User: What surface of this bacterial ester cyclase does the 65-residue minibinder cover?

Target: MNTESNKRLVKQYYEEVVSKCQLDRVESFVAEDYVEVHDNKRYPIGRAGAKEHILGVRSTYPDMRLIVHRQIAEGEWVVTQLTMRGTHSGEWQGILPTGRTVEISAVNVDRVVDGQIVEHGGAANMLGPFLEIGAVKIVDKRD

Starting binder: MEKVDSGSNEKVSVEAYKDGDLLQIIVYHKGSHMILSDTFKDYDPRKVKADITDEGQLEITLEKN

Predicted complex (target, then binder):
């Protein structure tokens, strides 16, 4: 398996399976023992968890799309620079939908083994976009 | 590095950390979180508040030292 094949697999997963909510294709891209990494902690959520995360993002952004800009790969690892674009039309835990388009940039890190994603992590820049659409505001008060 | 918890209600809470001129604000909501990190010079981390307004916005209030 080479790095170009790994980059293509990850890009197809993001742009087709995730972006078009093709849950029936998740098993072709994601390993059964799939793990997500957040804050240096490992969460072995499997294929079911991957599907739940796709549905969760889509519940807030029904028209969401992932746009891949750049990929770098070495060994089993693929780093992907991407943007999530969507319309904030779903309520999230008390934050009412703004109806505004949001663009969230992210850098994701995926490990690919035998043509399947076994580990997924990364970071997203969420504050700026949420300020821009009015989902979040900062108030400077003085006493 | 200082840790301060200044949550505003049971549904939304906030922690603030100061490291020099950098103020890191972590907003918690059940089952998820958001990290705000920027150069908020001269703000008191103990006075950081978070609340959800009647308009459905997440409001983060900052006060100077």
């Amino acid at each position: 398996m080479n790095t170009e094949s790994n980059k293509r697999l990850v890009k197809q997963y993001y742009e087709e399976v995730v972006s078009k909510c093709q849950l029936d294709r998740v098993e072709s891209f994601v390993a059964e023992d799939y793990v997500e990494v957040h804050d240096n902690k490992r969460y072995p959520i499997g294929r079911a968890g991957a599907k739940e995360h796709i549905l969760g993002v889509r519940s807030t952004y029904p028209d969401m799309r992932l746009i891949v800009h750049r990929q770098i790969a070495e060994g089993e690892w693929v780093v992907t620079q991407l943007t999530m674009r969507g319309t904030h039309s779903g309520e999230w835990q008390g934050i009412l939908p703004t109806g505004r388009t949001v663009e969230i940039s992210a850098v994701n890190v995926d490990r690919v083994v035998d043509g399947q994603i076994v580990e997924h992590g990364g970071a997203a820049n969420m504050l700026g976009p949420f300020l821009e659409i009015g989902a979040v505001k900062i108030v400077d008060k003085r006493d | 590095m200082e840790k301060v918890d200044s949550g505003s209600n049971e549904k939304v809470s906030v922690e603030a950390y100061k490291d020099g001129d950098l103020l890191q604000i972590i907003v918690y909501h059940k089952g998820s979180h958001m990290i705000l990190s920027d150069t908020f010079k001269d703000y008191d981390p103990r006075k950081v508040k978070a609340d959800i307004t009647d308009e459905g916005q997440l409001e983060i209030t900052l006060e100077k030292n």

Expert: It covers a strand near the target's C-terminus, Val136 to Asp140, along with helix residues Leu127 and Phe130 and the loop from Gln93 to Leu96. The binder's fifth strand pairs with that target strand through backbone hydrogen bonds. Every structure and binding outcome here is computed, not measured.

User: Does mutating the binder's valine 12 to leucine reduce its affinity?

Expert: No, predicted affinity rises. Neither side chain makes steady contact with the target from this loop position, so the interface doesn't explain the gain. Leu12 is carried forward.

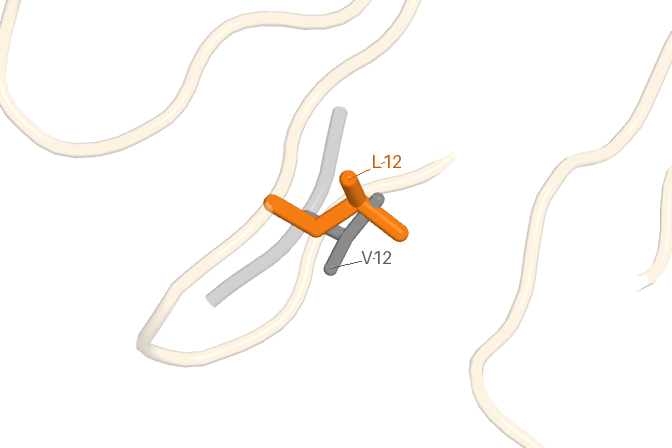
Valine 12 to leucine, with the old side chain gray and the new one orange; target residues, blue in close-ups, are too distant to appear. Each close-up shows one of several predicted models, with close polar atoms joined by dashes; the description keeps to bonds found in a majority of the models.

User: How does leucine 58 to valine affect the thermodynamic favourability of binding?

Expert: It goes down in the prediction. Leu58, in the fifth strand, packs against target Ile95 and Val136, and its backbone pairs with target Ala135 and Lys137. The variant has no reliable pose, but shorter valine plausibly underfills this hydrophobic spot.

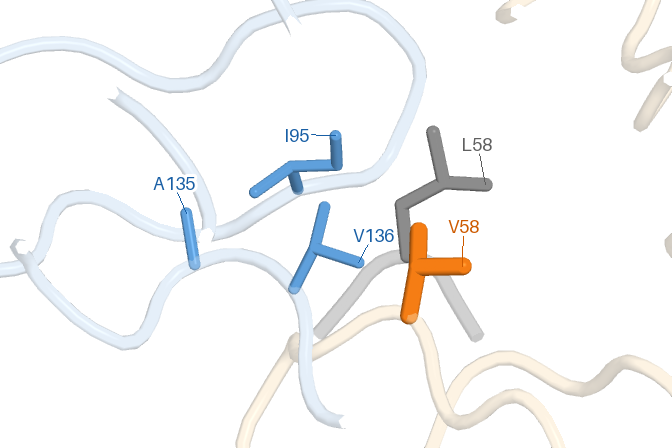
Leucine 58 to valine, with target Ile95, Ala135 and Val136.

User: Is threonine 53 to isoleucine an upgrade or a downgrade?

Expert: A predicted downgrade, with an uncertain binding mode. Thr53, in the fourth strand, only grazes target Lys137, too little contact to explain the loss.

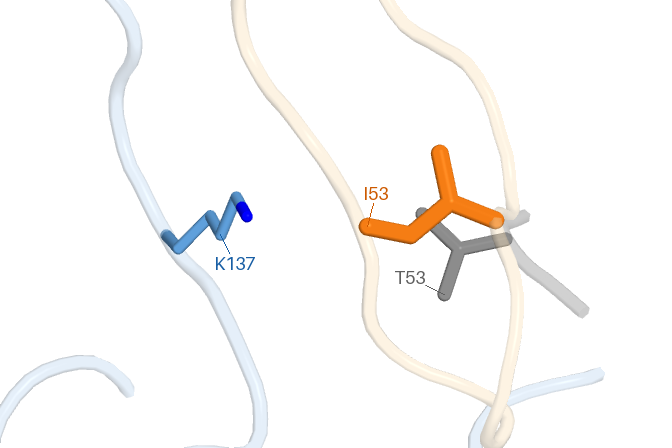
Threonine 53 to isoleucine, beside target Lys137.

User: Does leucine 58 to lysine weaken binding?

Expert: Yes, predicted affinity falls sharply, and no dependable complex emerges. Burying a charge against target Ile95 and Val136, where leucine fits, would probably be costly.

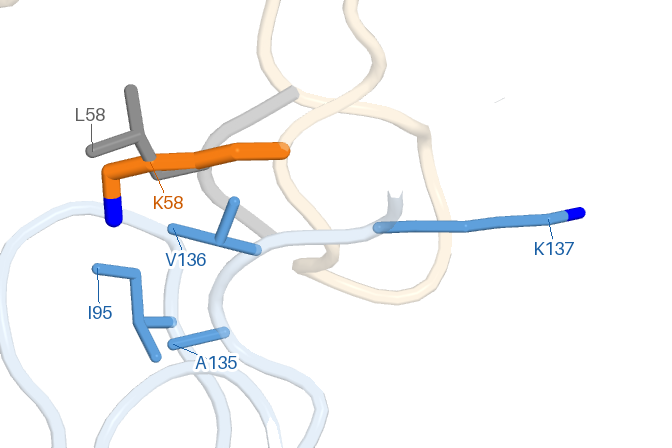
Leucine 58 to lysine, with target Ile95, Ala135, Val136 and Lys137.

User: What does threonine 53 to glutamine do to the favourability of binding?

Expert: It drops steeply in the model, leaving the pose unresolved. Both a hydrophobic and a polar replacement lose, so threonine's small size or its role in the binder's sheet may matter more than its faint touch on target Lys137.

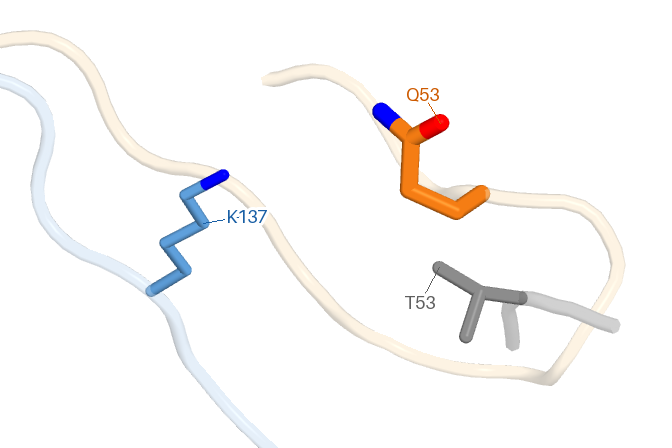
Threonine 53 to glutamine, beside target Lys137.

User: Is combining histidine 33 to aspartate, glycine 56 to glutamine and leucine 62 to valine an upgrade or a downgrade?

Expert: A large predicted downgrade, with no trustworthy pose. In the best design so far, His33 has no steady target contact, while Gly56 pairs with the backbone of target Leu96. Leu62 packs on target Ile138 and pairs with target Val139 and Lys141. Both ends of the fifth strand change, so this variant can't single out a cause.

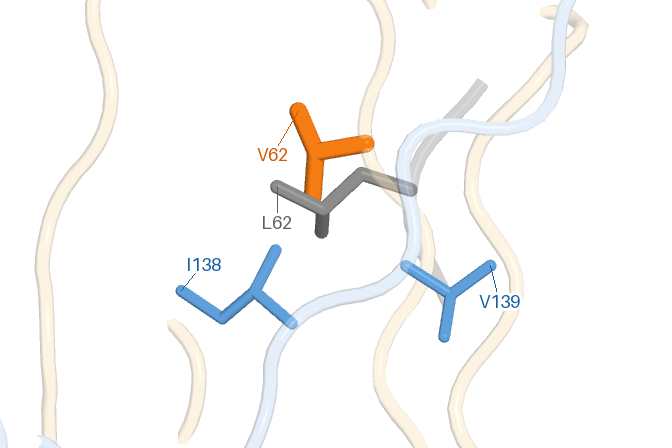
Leucine 62 to valine, overlaid on the earlier pose, with target Ile138 and Val139.

User: Does isoleucine 52 to methionine reduce affinity?

Expert: Yes, the prediction is weaker and the placement doubtful. Ile52, in the fourth strand, rests on target Gly94. Glycine exposes the loop's backbone, which a stiff, branched side chain may cover better than flexible methionine.

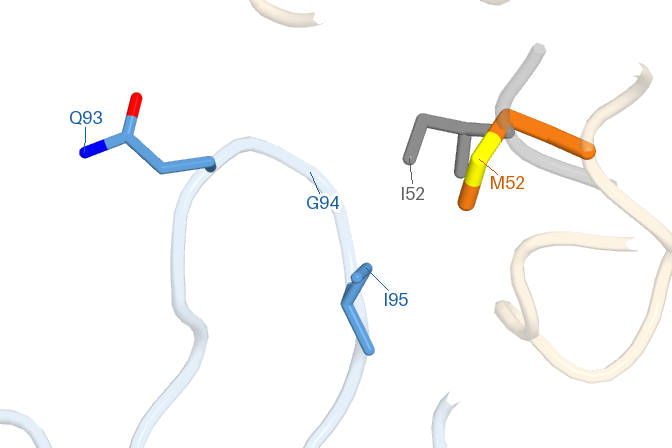
Isoleucine 52 to methionine, with target Gln93, Gly94 and Ile95.

User: How is the favourability of binding affected by glycine 56 to serine?

Expert: It is computed to fall a long way, and the binder finds no convincing position. Gly56 hydrogen-bonds to target Leu96, backbone to backbone. That approach may leave no room for a side chain, or need backbone angles that glycine adopts most easily.

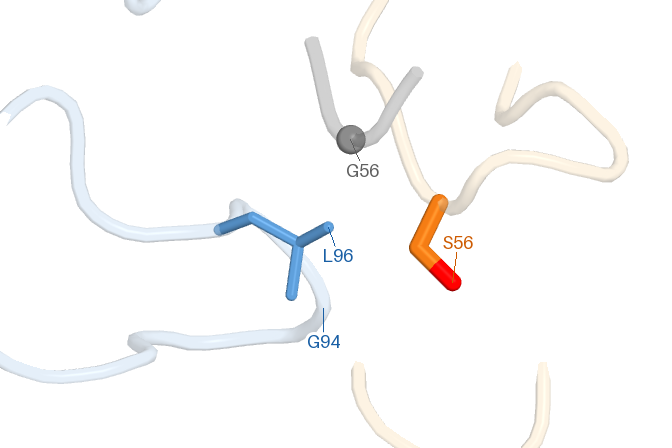
Glycine 56 to serine, overlaid on the earlier pose, with target Gly94 and Leu96.

User: Upgrade or downgrade: glutamine 24 to lysine, leucine 36 to tryptophan and glutamate 59 to glutamine together?

Expert: A major downgrade in the prediction, with no settled pose. Gln24 has no steady target contact, Leu36 packs on target Leu127, and Glu59 forms a salt bridge with target Lys137. Added bulk or lost charge could be responsible, but the mutations aren't separated here.

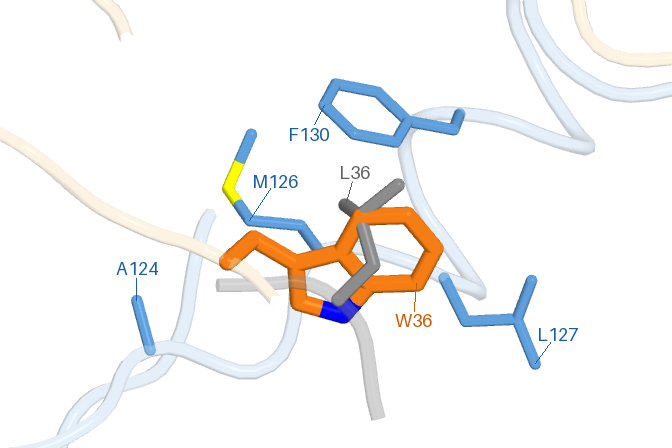
Leucine 36 to tryptophan, with target Ala124, Met126, Leu127 and Phe130.

User: Do glutamate 15 to arginine, isoleucine 26 to phenylalanine and leucine 58 to phenylalanine together reduce affinity?

Expert: Yes, predicted affinity is much lower, and the complex is uncertain. Of the original residues, only Leu58 steadily touches the target. That makes its replacement a suspect, though the other mutations could disturb the binder's first and second strands.

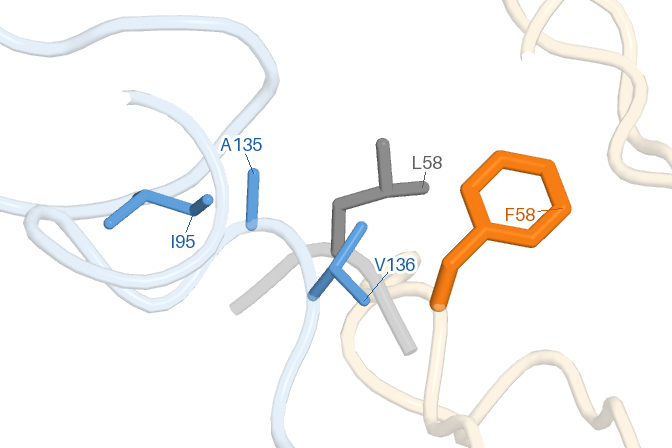
Leucine 58 to phenylalanine, with target Ile95, Ala135 and Val136.

User: How does leucine 62 to valine alone affect favourability?

Expert: It plunges in the model, with no reliable pose, so this mutation is damaging even without its earlier companions. Valine suits strands, but it may be too short to reach target Ile138 as leucine does.

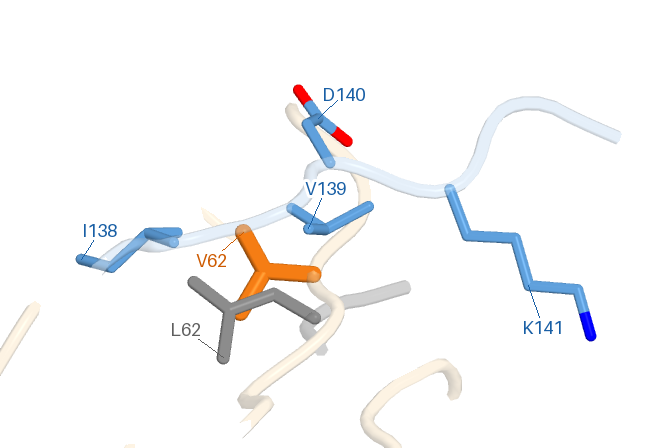
Leucine 62 to valine, overlaid on the earlier pose, with target Ile138 to Lys141.

User: And is leucine 58 to phenylalanine alone an upgrade or a downgrade?

Expert: A steep predicted downgrade, again without a credible placement. With smaller, charged and aromatic replacements all losing, the space by target Ile95 and Val136 seems to select for leucine's shape as well as its hydrophobicity.

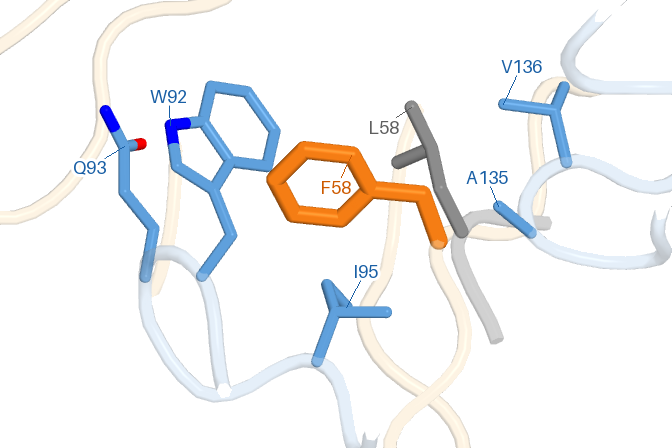
Leucine 58 to phenylalanine, with target Trp92, Gln93, Ile95, Ala135 and Val136.

User: Does glutamine 57 to phenylalanine reduce affinity?

Expert: No, predicted affinity stays about the same. Gln57, in the fifth strand, hydrogen-bonds to the backbone of target Gly134 and packs on target Lys137. Phenylalanine gives up that bond and lies against target Ala135 and Lys137, while the binder's Glu59 loses its packing and salt bridge with that lysine. New packing may offset the polar losses. Gln57 stays.

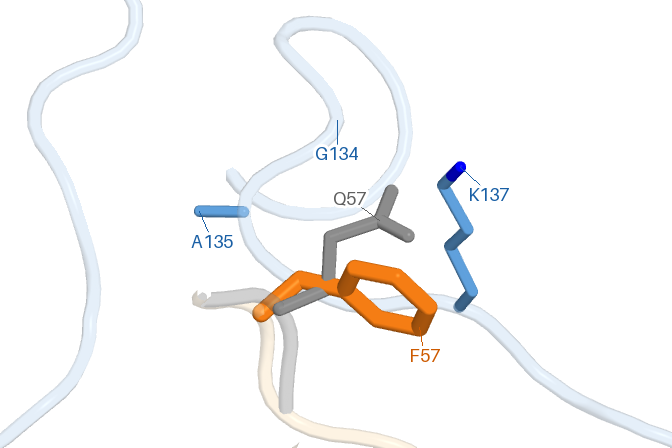
Glutamine 57 to phenylalanine, with target Gly134, Ala135 and Lys137.

User: What happens to favourability with glycine 56 to asparagine?

Expert: It goes far down in the prediction, and the pose is unclear. Asparagine can often adopt glycine's unusual backbone angles, so this loss, alongside serine's, suggests there is little room near target Leu96.

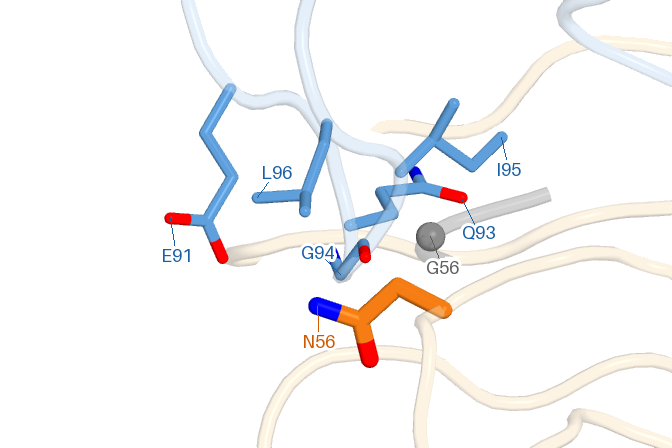
Glycine 56 to asparagine, overlaid on the earlier pose, with target Glu91 and Gln93 to Leu96.

User: Is glutamine 24 to valine an upgrade or a downgrade?

Expert: A predicted downgrade, with no firm binding mode. Gln24, in the second strand, has no lasting target contact, so the contacts offer no explanation.

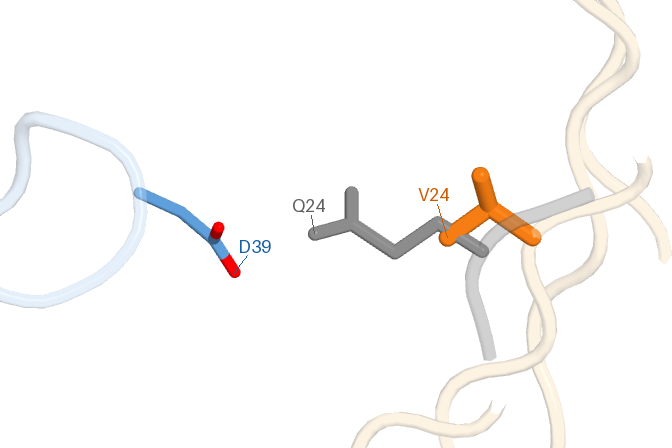
Glutamine 24 to valine, near target Asp39.

User: Does aspartate 38 to glycine lower affinity?

Expert: No, it raises predicted affinity. Asp38, in the third strand, presses against target Leu127, which glycine only brushes. Removing a charge from beside that hydrophobic side chain may help. The binder's His29 also gains a hydrogen bond to the backbone of target Gln93. Gly38 joins Leu12 in the best design so far.

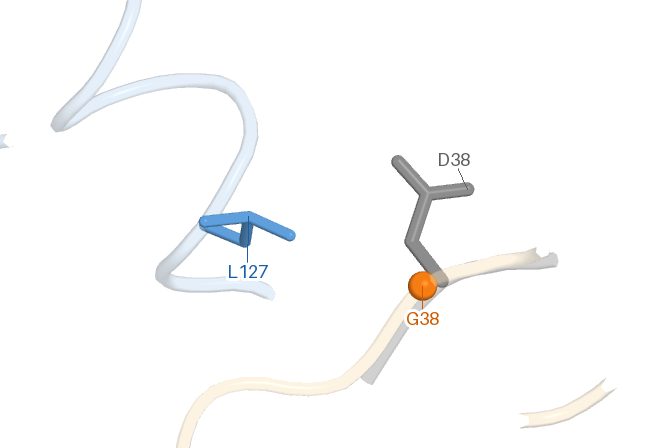
Aspartate 38 to glycine, beside target Leu127.

User: How does leucine 36 to tryptophan, now by itself, affect favourability?

Expert: It is predicted to drop sharply. Leu36, in the third strand, packs on target Met126 and Leu127. Tryptophan keeps those contacts, reaches target Phe130, Val136 and Ile138, and hydrogen-bonds to the Met126 backbone. The binder's Glu15 gains a salt bridge with target Lys41, and its Ile35 meets target Trp92.

However, the binder's Met34 loses target Trp92 and Phe130, and its His29 loses the bond to target Gln93's backbone. The large ring seems to displace its neighbours, so new contacts need not mean a better fit.

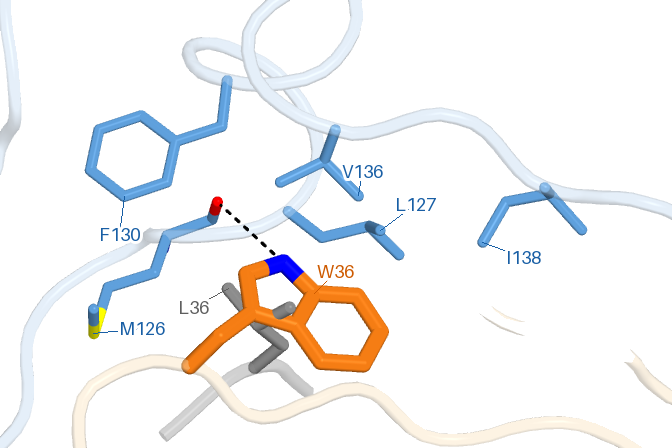
Leucine 36 to tryptophan, with target Met126, Leu127, Phe130, Val136 and Ile138.

User: Are serine 6 to valine, isoleucine 35 to valine and alanine 50 to valine together an upgrade or a downgrade?

Expert: A large predicted upgrade. Positions 6, in a loop, and 50, in the fourth strand, have no steady target contact before or after. Ile35 packs on target His38, whereas Val35 just skims target Met126.

The binder's Val27 and His29 now pack on target Trp92, and its Tyr28 backbone hydrogen-bonds to target Gln93, although His29 loses its bond to that residue's backbone. Valine favours strands and might help seat the sheet against this loop, but no single mutation can be credited. All three are kept.

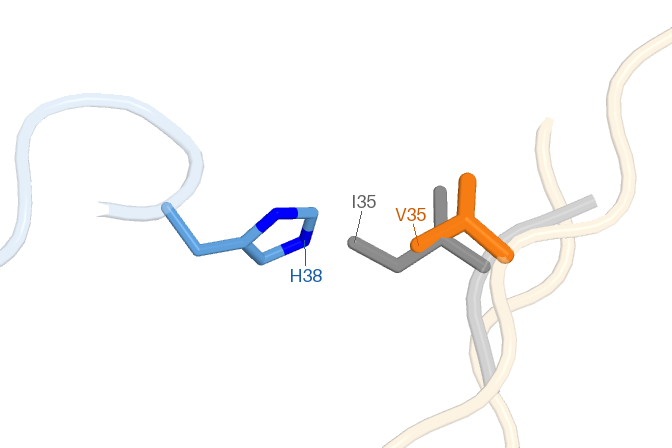
Isoleucine 35 to valine, beside target His38.

User: Does serine 32 to threonine reduce affinity?

Expert: Yes, by a wide margin in the prediction. Ser32, in the third strand, lightly touches target Trp92, while threonine has no steady target contact. The binder's Val27 loses target Trp92, its Tyr28 loses the bond to target Gln93, and its His33 leaves target His38. Its Tyr43 gains packing and a hydrogen bond with target Asp140, apparently too little to compensate. The extra methyl may shift the sheet away from the target loop.

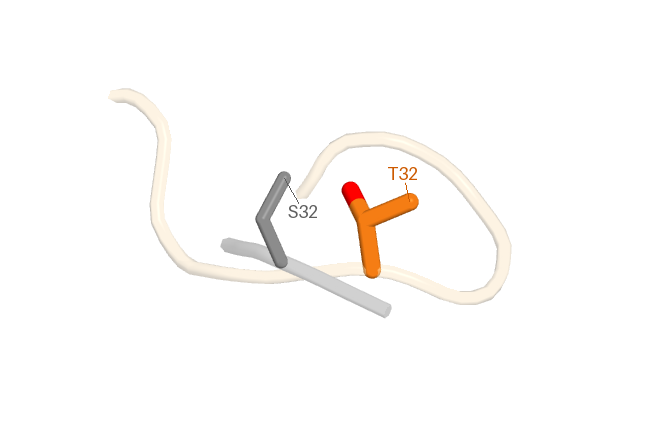
Serine 32 to threonine, with the old binder overlaid on the new pose and no target residue close enough to draw.

User: Which design is best overall?

Expert: The one with Val6, Leu12, Val35, Gly38 and Val50. It is predicted to bind far better than the start, with a confidently modelled interface.

Final binder: MEKVDVGSNEKLSVEAYKDGDLLQIIVYHKGSHMVLSGTFKDYDPRKVKVDITDEGQLEITLEKN

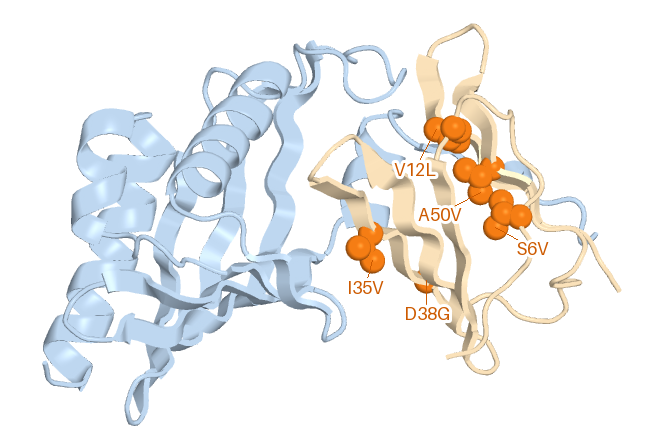
The final complex, with the target pale blue, the binder pale orange and the changed side chains as orange spheres.

User: What does this target want from a binder?

Expert: The predictions favour a strand paired with the target's backbone from Ala135 to Lys141. Along it, they favour glycine at binder position 56, facing target Leu96, and leucine at 58 and 62, against target Ile95, Val136 and Ile138. Binder position 57 tolerates glutamine or phenylalanine, and Glu59 complements target Lys137, though its role isn't isolated.

Beside that strand, they favour moderate hydrophobic side chains, the binder's Met34 and Leu36, over the target helix, and glycine over aspartate at binder position 38. The target's Trp92 to Gly94 loop is best covered by the binder's Val27, Tyr28, His29 and Ile52.

In the binder, the models argue against a side chain at 56, a charged or resized one at 58, valine at 62, tryptophan at 36 and methionine at 52. They also favour keeping Gln24, Ser32 and Thr53, even though these make little or no contact with the target.